# A nanobody against an Alteromonas plasmid stabilization protein

The target, a plasmid stabilization protein from Alteromonas: MSNLTSYLLSKDAENDIREVVRYTLKNWGEKQVKLYRSALRNQFDKIGTNEVVCKYYSKTLPSVKFTIVKEHFIFYISPPNEKPIIIAVLHKSRDMVRHLSSRSKGTLY

The starting nanobody: QVQLQESGGGLVQAGGSLRLSCAASGSVSSDDMWTWYRQAPGKQREWVATMLSEDLTVYASSVEGRFTLSRDNAKNTVYLQMNSLKPEDTAVYYCNLSKNPSGYWGQGTQVTVSS

Backbone model:
């Protein structure tokens, strides 16, 4: 991602966004995709400028914060004095603990 | 107060591998985040990877699938295994330890990948 943004995306977050776009296109069409992309981008920008009211995810991952846009949680971390990093964009119905934990294992499917 | 020392950098041909180490002196807890950054000459510092826990590591897209973070808690050390190295991976690599609210930096280790 460009150093011109106030935030960074992990590879997993990039993949999550692609899945959101694909699902939205399939179910609601191109107009809704544009609206959803804009909403996500606006929220990412607010994370980058520290303009969100965040919540903490769990005691087992105390550095992980999240916020909500539409039907998705945006998970991120904020290293001191560095750009925040978006690490996941997950639908509200997903099992958040299992999905976040499974990404670090590197296991074959 | 924590001090960090990176090691393992060097010169390697494209396609090769290196393992970087970052050893911390002082107390490190499971809540602390370990991050690798890199900076090539004339460029801004680039985020590489962050270990959030022993089970959760996140990577920049430029390195995902090629680089792997791991840790040895007994040695207070994290490792960055770098495989399939490319000339564009040439940079000084910096280790950072985030112990909210403070971050600590190592001095850096040079990685040079020749084509």
């Amino acid at each position: 991602m460009s150093n011109l943004t106030s935030y960074l995306l992990s590879k997993d977050a990039e993949n999550d966004i692609r899945e959101v776009v694909r699902y939205t296109l399939k179910n609601w069409g191109e107009k809704q995709v544009k609206l959803y992309r804009s909403a996500l981008r606006n929220q990412f920008d607010k994370i980058g400028t520290n303009e969100v009211v965040c919540k903490y995810y769990s005691k087992t991952l105390p550095s992980v914060k999240f916020t909500i846009v539409k039907e998705h949680f945006i998970f991120y971390i904020s290293p001191p004095n560095e750009k925040p990093i978006i690490i996941a964009v997950l639908h509200k119905s997903r099992d958040m603990v299992r999905h976040l934990s499974s990404r670090s294992k590197g296991t074959l499917y | 107060q924590v001090q960090l020392q990176e090691s393992g950098g060097g010169l390697v041909q494209a396609g090769g591998s290196l393992r970087l180490s970052c050893a911390a002196s002082g107390s490190v807890s499971s809540d602390d985040m370990w991050t690798w950054y890199r900076q090539a000459p004339g460029k801004q510092r680039e985020w590489v990877a962050t270990m959030l826990s022993e089970d959760l590591t996140v990577y920049a897209s430029s390195v995902e699938g090629r680089f792997t973070l791991s840790r040895d808690n007994a040695k207070n050390t994290v490792y960055l295994q770098m495989n399939s190295l490319k000339p564009e991976d040439t940079a000084v690599y910096y280790c950072n330890l985030s112990k909210n609210p403070s971050g600590y930096w190592g001095q850096g280790t040079q990685v040079t990948v020749s084509s």

The site combines strand residues I77, I85 and I87 with loops around S10, P62 and P80, and helical residues including K11 and L100. The binder's CDR2 loop covers much of the hydrophobic surface, CDR1 meets target P62 and S63, and CDR3 lies by target P80. The framework also participates, with binder W47 against target L8, S10 and I85, and binder R45 forming a salt bridge to target E82.

All structures and binding effects here are computed, and none has been measured. Numbering runs sequentially along each chain, without an antibody scheme. Mutations are always in the binder, and each variant is compared with the baseline, the best design so far.

## The three binder loops

The first variant combines D55T and P101W. In CDR2, D55 makes a backbone hydrogen bond with target S104, while P101 in CDR3 grazes target P80. With both mutations, the complex is predicted to be far less stable. No reliable binding pose emerges, so there are no new contacts to inspect. Either a branched threonine or the exchange of rigid proline for bulky tryptophan could disturb a loop.

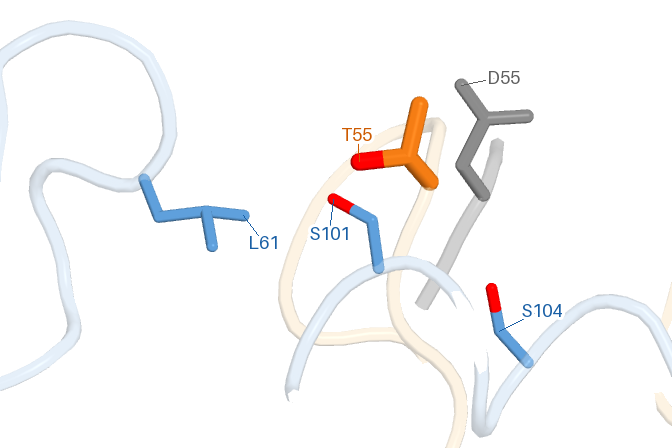
D55T laid onto the earlier design's pose near target L61, S101 and S104, with the old side chain gray, the new one orange and target residues blue. The close-ups each come from a single predicted structure, whose polar contacts are dashed; some don't hold up in repeat predictions, and the text doesn't count them.

Next come M33L and S102T. M33 in CDR1 rests on target S63, I77 and P79, and S102 in CDR3 brushes target P80. With these in place, the binder is predicted to outperform the baseline, and both carry forward. L33 keeps target S63 and I77 but gives up P79, while T102 stays peripheral. The contacts do not explain the gain, though leucine's lower flexibility may help.

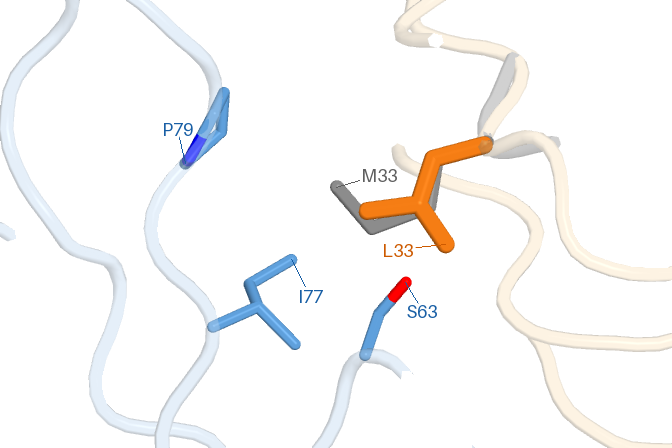
M33L beside target S63, I77 and P79.

The third variant carries L56Y, T57I and P101N. L56 lies against target L61, L100 and S104, with a backbone hydrogen bond to the last. T57 only skims target S104, as P101 does target P80. This binder should bind more tightly in the model, and becomes the baseline.

Y56 trades target S104 for I87 and R103 while keeping L61 and L100. I57 picks up target K105, N101 remains marginal, and L33 loses target I77. The broad tyrosine ring plausibly covers the hydrophobic patch better, although no mutation can claim the gain alone.

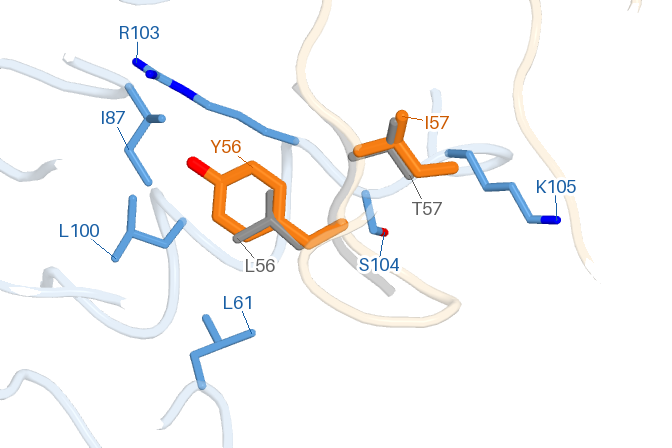
L56Y and T57I with target L61, I87, L100, R103, S104 and K105.

## CDR2 and the hydrophobic patch

Y56F removes the hydroxyl from the ring that touches target L61, I87, L100 and R103. It comes with T102I, on the fringe of target P80. The predicted complex is less stable. F56 keeps the three hydrophobic partners but meets target S104 in place of R103, and I102 gains nothing. A polar tip may help position 56 reach the arginine, though T102I could also be responsible.

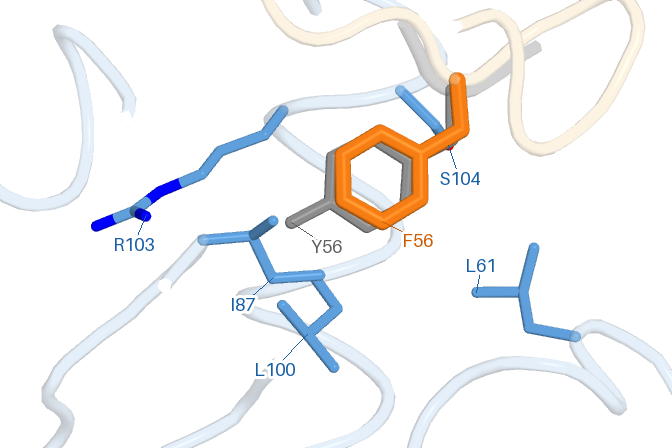
Y56F among target L61, I87, L100, R103 and S104.

Y56M replaces the same ring with a flexible chain, alongside S98V and T102L. In CDR3, S98 sits against target P80 and T102 barely reaches it. The variant is expected to underperform the baseline. M56 reverts to the original leucine's contacts, including the backbone hydrogen bond to target S104, and misses target I87 and R103. The CDR3 contacts are unchanged, so reduced coverage at position 56 is a plausible cause.

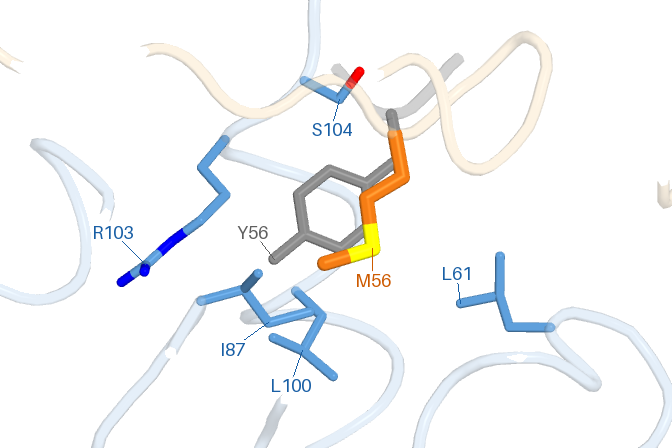
Y56M with target L61, I87, L100, R103 and S104.

L52F enlarges a CDR2 residue that leans on target I77, and T102L again alters the edge near target P80. Predicted binding is much weaker. F52 adds target V64 and I87, and elsewhere the binder gains hydrogen bonds to target S63 and S101 and a contact with P79. However, Y56 loses target I87 and R103, and binder S61 leaves target K11. The new ring may crowd its neighbors, making the extra contacts a poor trade.

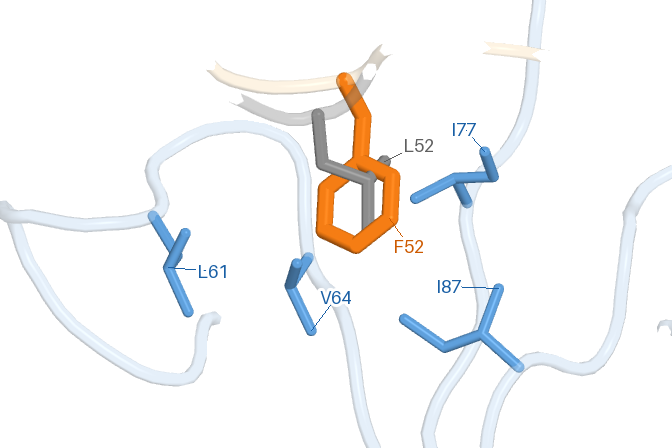
L52F near target L61, V64, I77 and I87.

T50E, L52P and Y56L arrive together in CDR2. T50 and L52 both touch target I77, while Y56 spans target L61, I87, L100 and R103. The modelled complex is far less stable, with no trustworthy pose. A charge beside a hydrophobic strand, a proline constraining the backbone and the loss of the ring could each contribute.

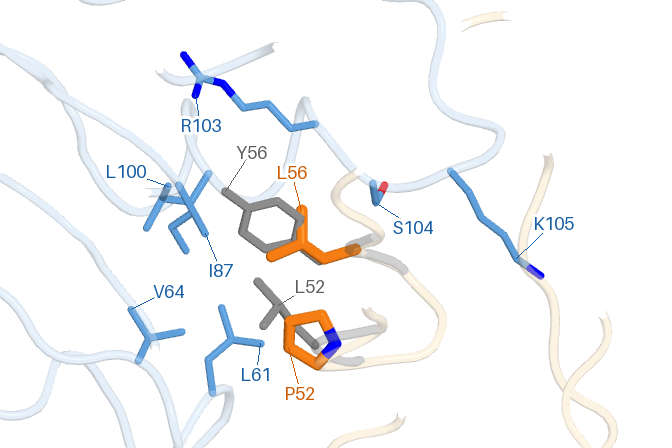
Y56L and L52P laid onto the earlier design's pose, near target L61, I87, L100 and R103.

## CDR2 along the target's backbone and strands

D55R and Y59L change two residues that make backbone hydrogen bonds, D55 with target S104 and Y59 with target K11. The variant is predicted to roughly match the baseline, which stays in place. R55 bonds backbone to backbone with target K105 instead, and L59 preserves the bond to target K11. Such bonds need no particular side chain, which may explain why even a charge reversal is tolerated.

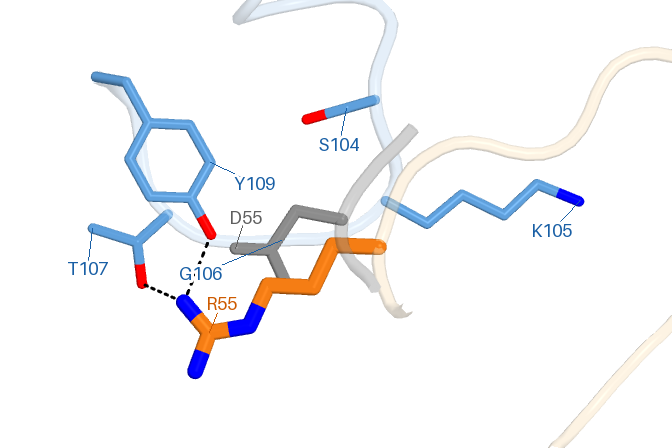
D55R beside target S104, K105, G106, T107 and Y109.

T50F puts a ring where threonine meets target I77, and D55Q changes the residue bonded to target S104. This binder is expected to bind far more weakly, and the model cannot place it with confidence. Since position 55 has just accommodated arginine, suspicion falls on position 50, where there may be little room for a larger side chain.

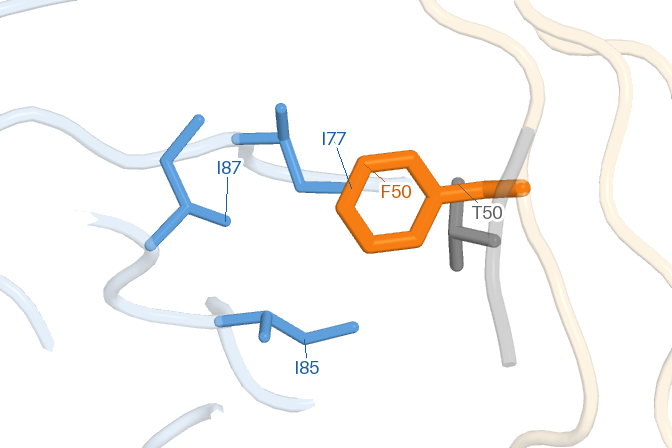
T50F against target I77, I85 and I87.

## CDR1 and the central contacts

D31N removes a charge next to target P62, while Y56R replaces the ring on target L61, I87, L100 and R103. The complex is computed to be about as stable as before, so neither is kept. N31 stays on target P62, and binder Q44 gains a contact with target N3. R56 holds only target L61 and R103. Its long chain and polar end may partly substitute for tyrosine, or D31N may offset a loss.

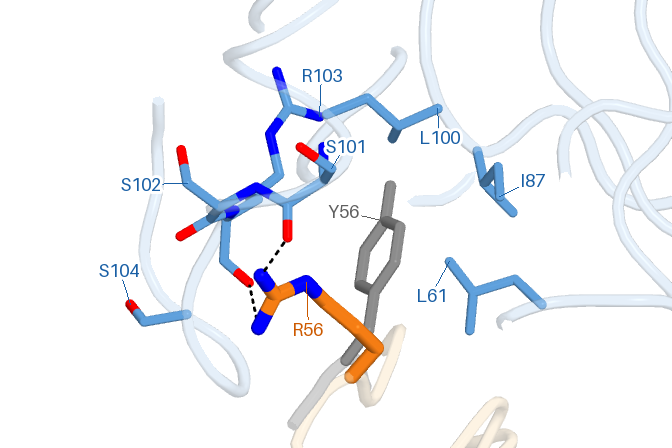
Y56R among target L61, I87, L100, R103 and their neighbors.

L33S shrinks the residue resting on target S63, and T102F adds bulk at the margin of target P80. The variant falls far below the baseline in the prediction. S33 hardly reaches target S63, F102 finds no new partner, and the whole pose shifts. Y56 loses target R103 and binder S61 loses target K11. Leucine may act as a prop that serine is too short to provide, though the added ring could also move the binder.

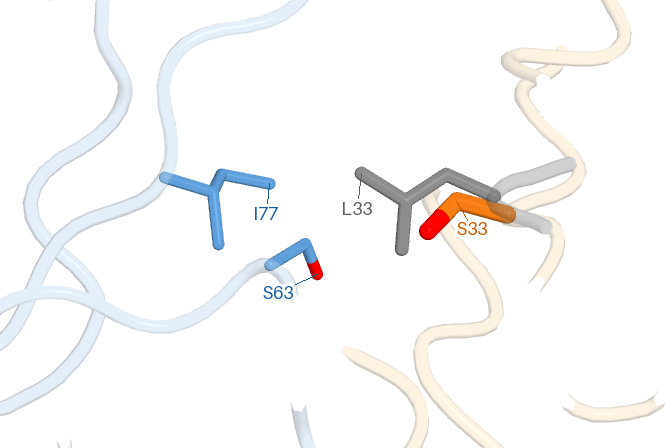
L33S near target S63 and I77.

D31N returns beside target P62, this time with L52I, at the leucine touching target I77. Predicted binding is tighter, and the pair joins the baseline. N31 keeps its partner, while I52 contacts both target I77 and I87, and L33 regains target I77. Isoleucine is the same size as leucine but branches nearer the backbone, so it probably fits these strands without phenylalanine's crowding. That makes L52I the likelier contributor, although it is never tested alone.

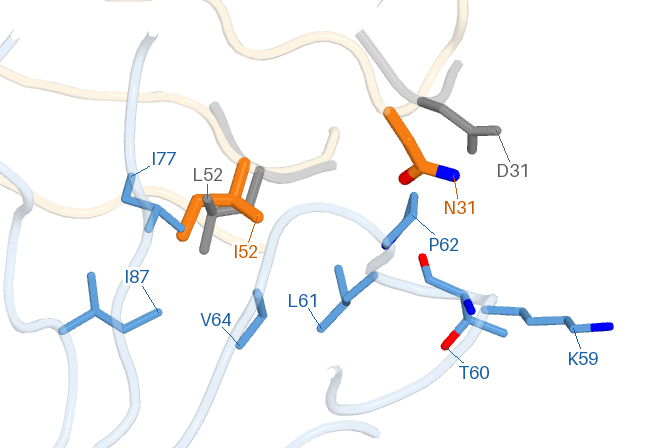
L52I and D31N with target residues including L61, P62, V64, I77 and I87.

L33H changes the residue now touching target S63 and I77, and S98T adds a methyl group against target P80. The complex is predicted to be less stable. H33 keeps target S63 but loses I77, while T98 has the same partner as serine. A flat, polar histidine probably suits the target's isoleucine less well than leucine does.

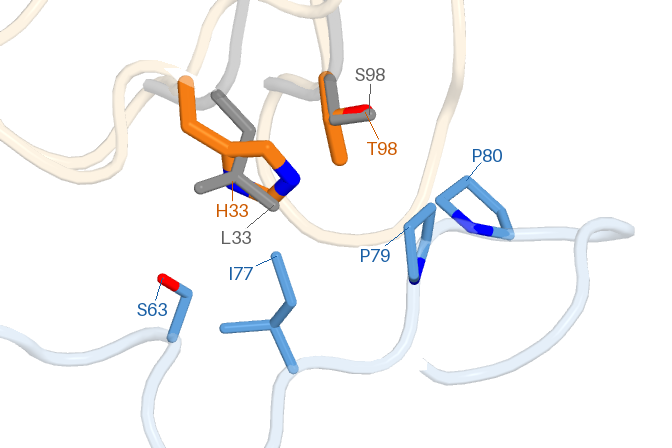
L33H and S98T with target S63, I77, P79 and P80.

## CDR2 and the rim of the interface

V58H, S98V and T102S come next. V58 in CDR2 sits on target I87, S98 meets target P80, and T102 grazes that proline. The computed result trails the baseline. H58 keeps target I87 and adds a hydrogen bond to target D12, while the CDR3 contacts stay the same.

Nearby, I52 and Y56 both lose target I87, picking up target V64 and S101 respectively, and L33 loses target I77. The new hydrogen bond seems to come at the expense of hydrophobic packing.

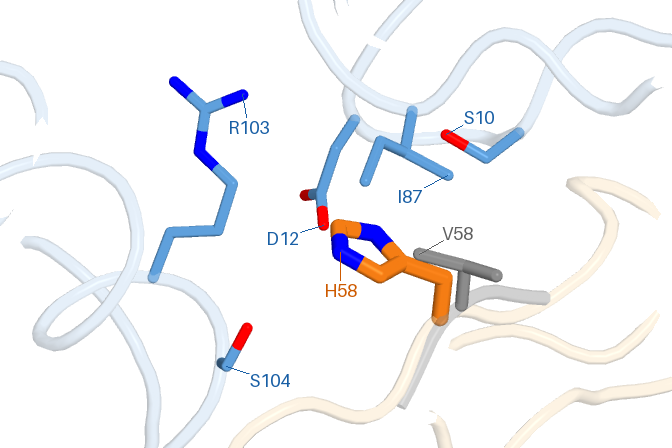
V58H near target S10, D12, I87, R103 and S104.

D55Y and Y59Q revisit the edges of CDR2. In this baseline D55 only brushes target R103, S104 and K105, while Y59 retains its backbone bond to target K11. The variant should bind about as well in the model, and is not adopted. Y55 skims target S104 and G106, Q59 keeps the backbone bond, and binder S61 gains a hydrogen bond to target E14. Again, these two side chains appear to matter little.

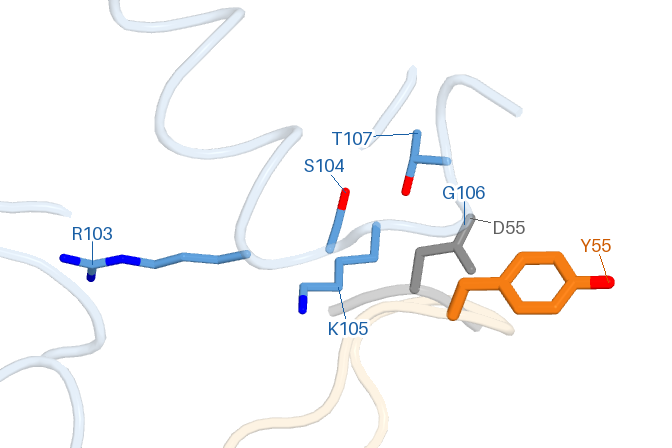
D55Y beside target R103 through T107.

I57Q, S98G and N101R change three more positions. I57 now has no consistent partner, S98 rests on target P80, and N101 just reaches it. Predicted stability is essentially unchanged, and the baseline stands. Q57 remains free, G98 loosens its contact, and R101 grazes target P80 and N81. L33 exchanges target I77 for P79. The mutated positions probably contribute little direct binding.

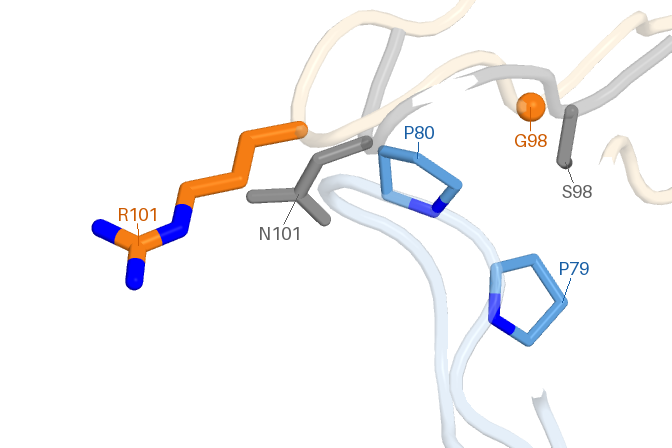
S98G and N101R near target P79 and P80.

I52L, D55N and Y56T all fall in CDR2. I52 touches target I77 and I87, D55 skirts target R103 to K105, and Y56 covers target L61, I87, L100 and R103. The variant is predicted to perform far worse. L52 loses target I87, T56 keeps only target L61, and L33 slips off target I77. N55 gains a backbone hydrogen bond to target S104 and contact with K105, and binder S61 bonds to target E14. These peripheral gains apparently cannot replace the central packing.

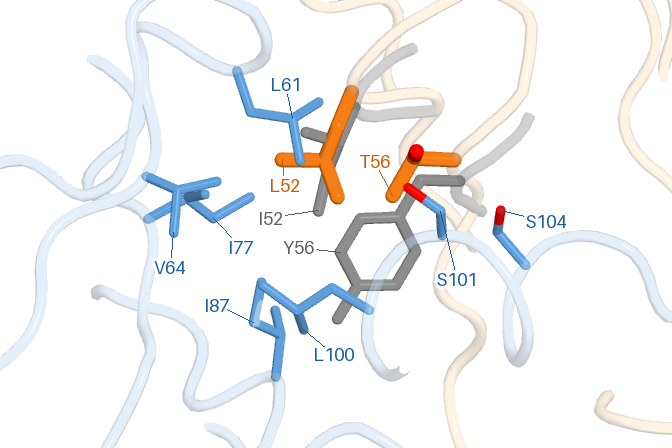
Y56T and I52L with target residues including L61, I77, I87 and L100.

## What the target wants

The best design carries D31N, M33L, L52I, L56Y, T57I, P101N and S102T. It is predicted to bind far better than the starting nanobody, with a confidently modelled interface.

Its sequence: QVQLQESGGGLVQAGGSLRLSCAASGSVSSNDLWTWYRQAPGKQREWVATMISEDYIVYASSVEGRFTLSRDNAKNTVYLQMNSLKPEDTAVYYCNLSKNNTGYWGQGTQVTVSS

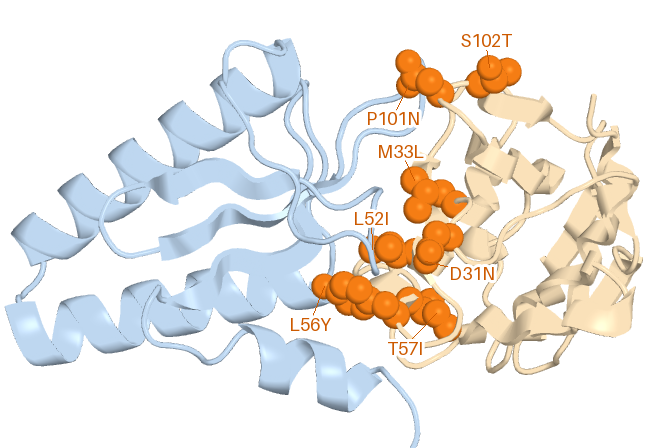
The final complex, with the target pale blue, the binder pale orange and side chains that differ from the start as orange spheres.

The predictions favor well-fitted packing on target L61, I77, I87 and L100. That means a small threonine at binder position 50 and compact hydrophobic side chains at 33, 52 and 58, here leucine, isoleucine and valine. Position 56 prefers a long side chain with a polar end that reaches target R103. Tyrosine covers the most, and arginine appears tolerable.

The binder's framework supports this center, with W47 on target L8, S10 and I85, S61 and E64 on target K11, and Y37, R45 and W105 around target E82. These residues are never varied, so their preferences remain untested. Binder positions 55, 57, 59 and 101 accept some very different side chains. T102 looks peripheral but is worth keeping, since every variant replacing it is predicted to be weaker, always alongside other mutations.

The predictions argue against bulk or charge at 50, a ring or proline at 52, polar replacements at 33 and 58, and a short side chain at 56. They also disfavor extra hydrogen bonds that come at the cost of packing on the target's hydrophobic strands.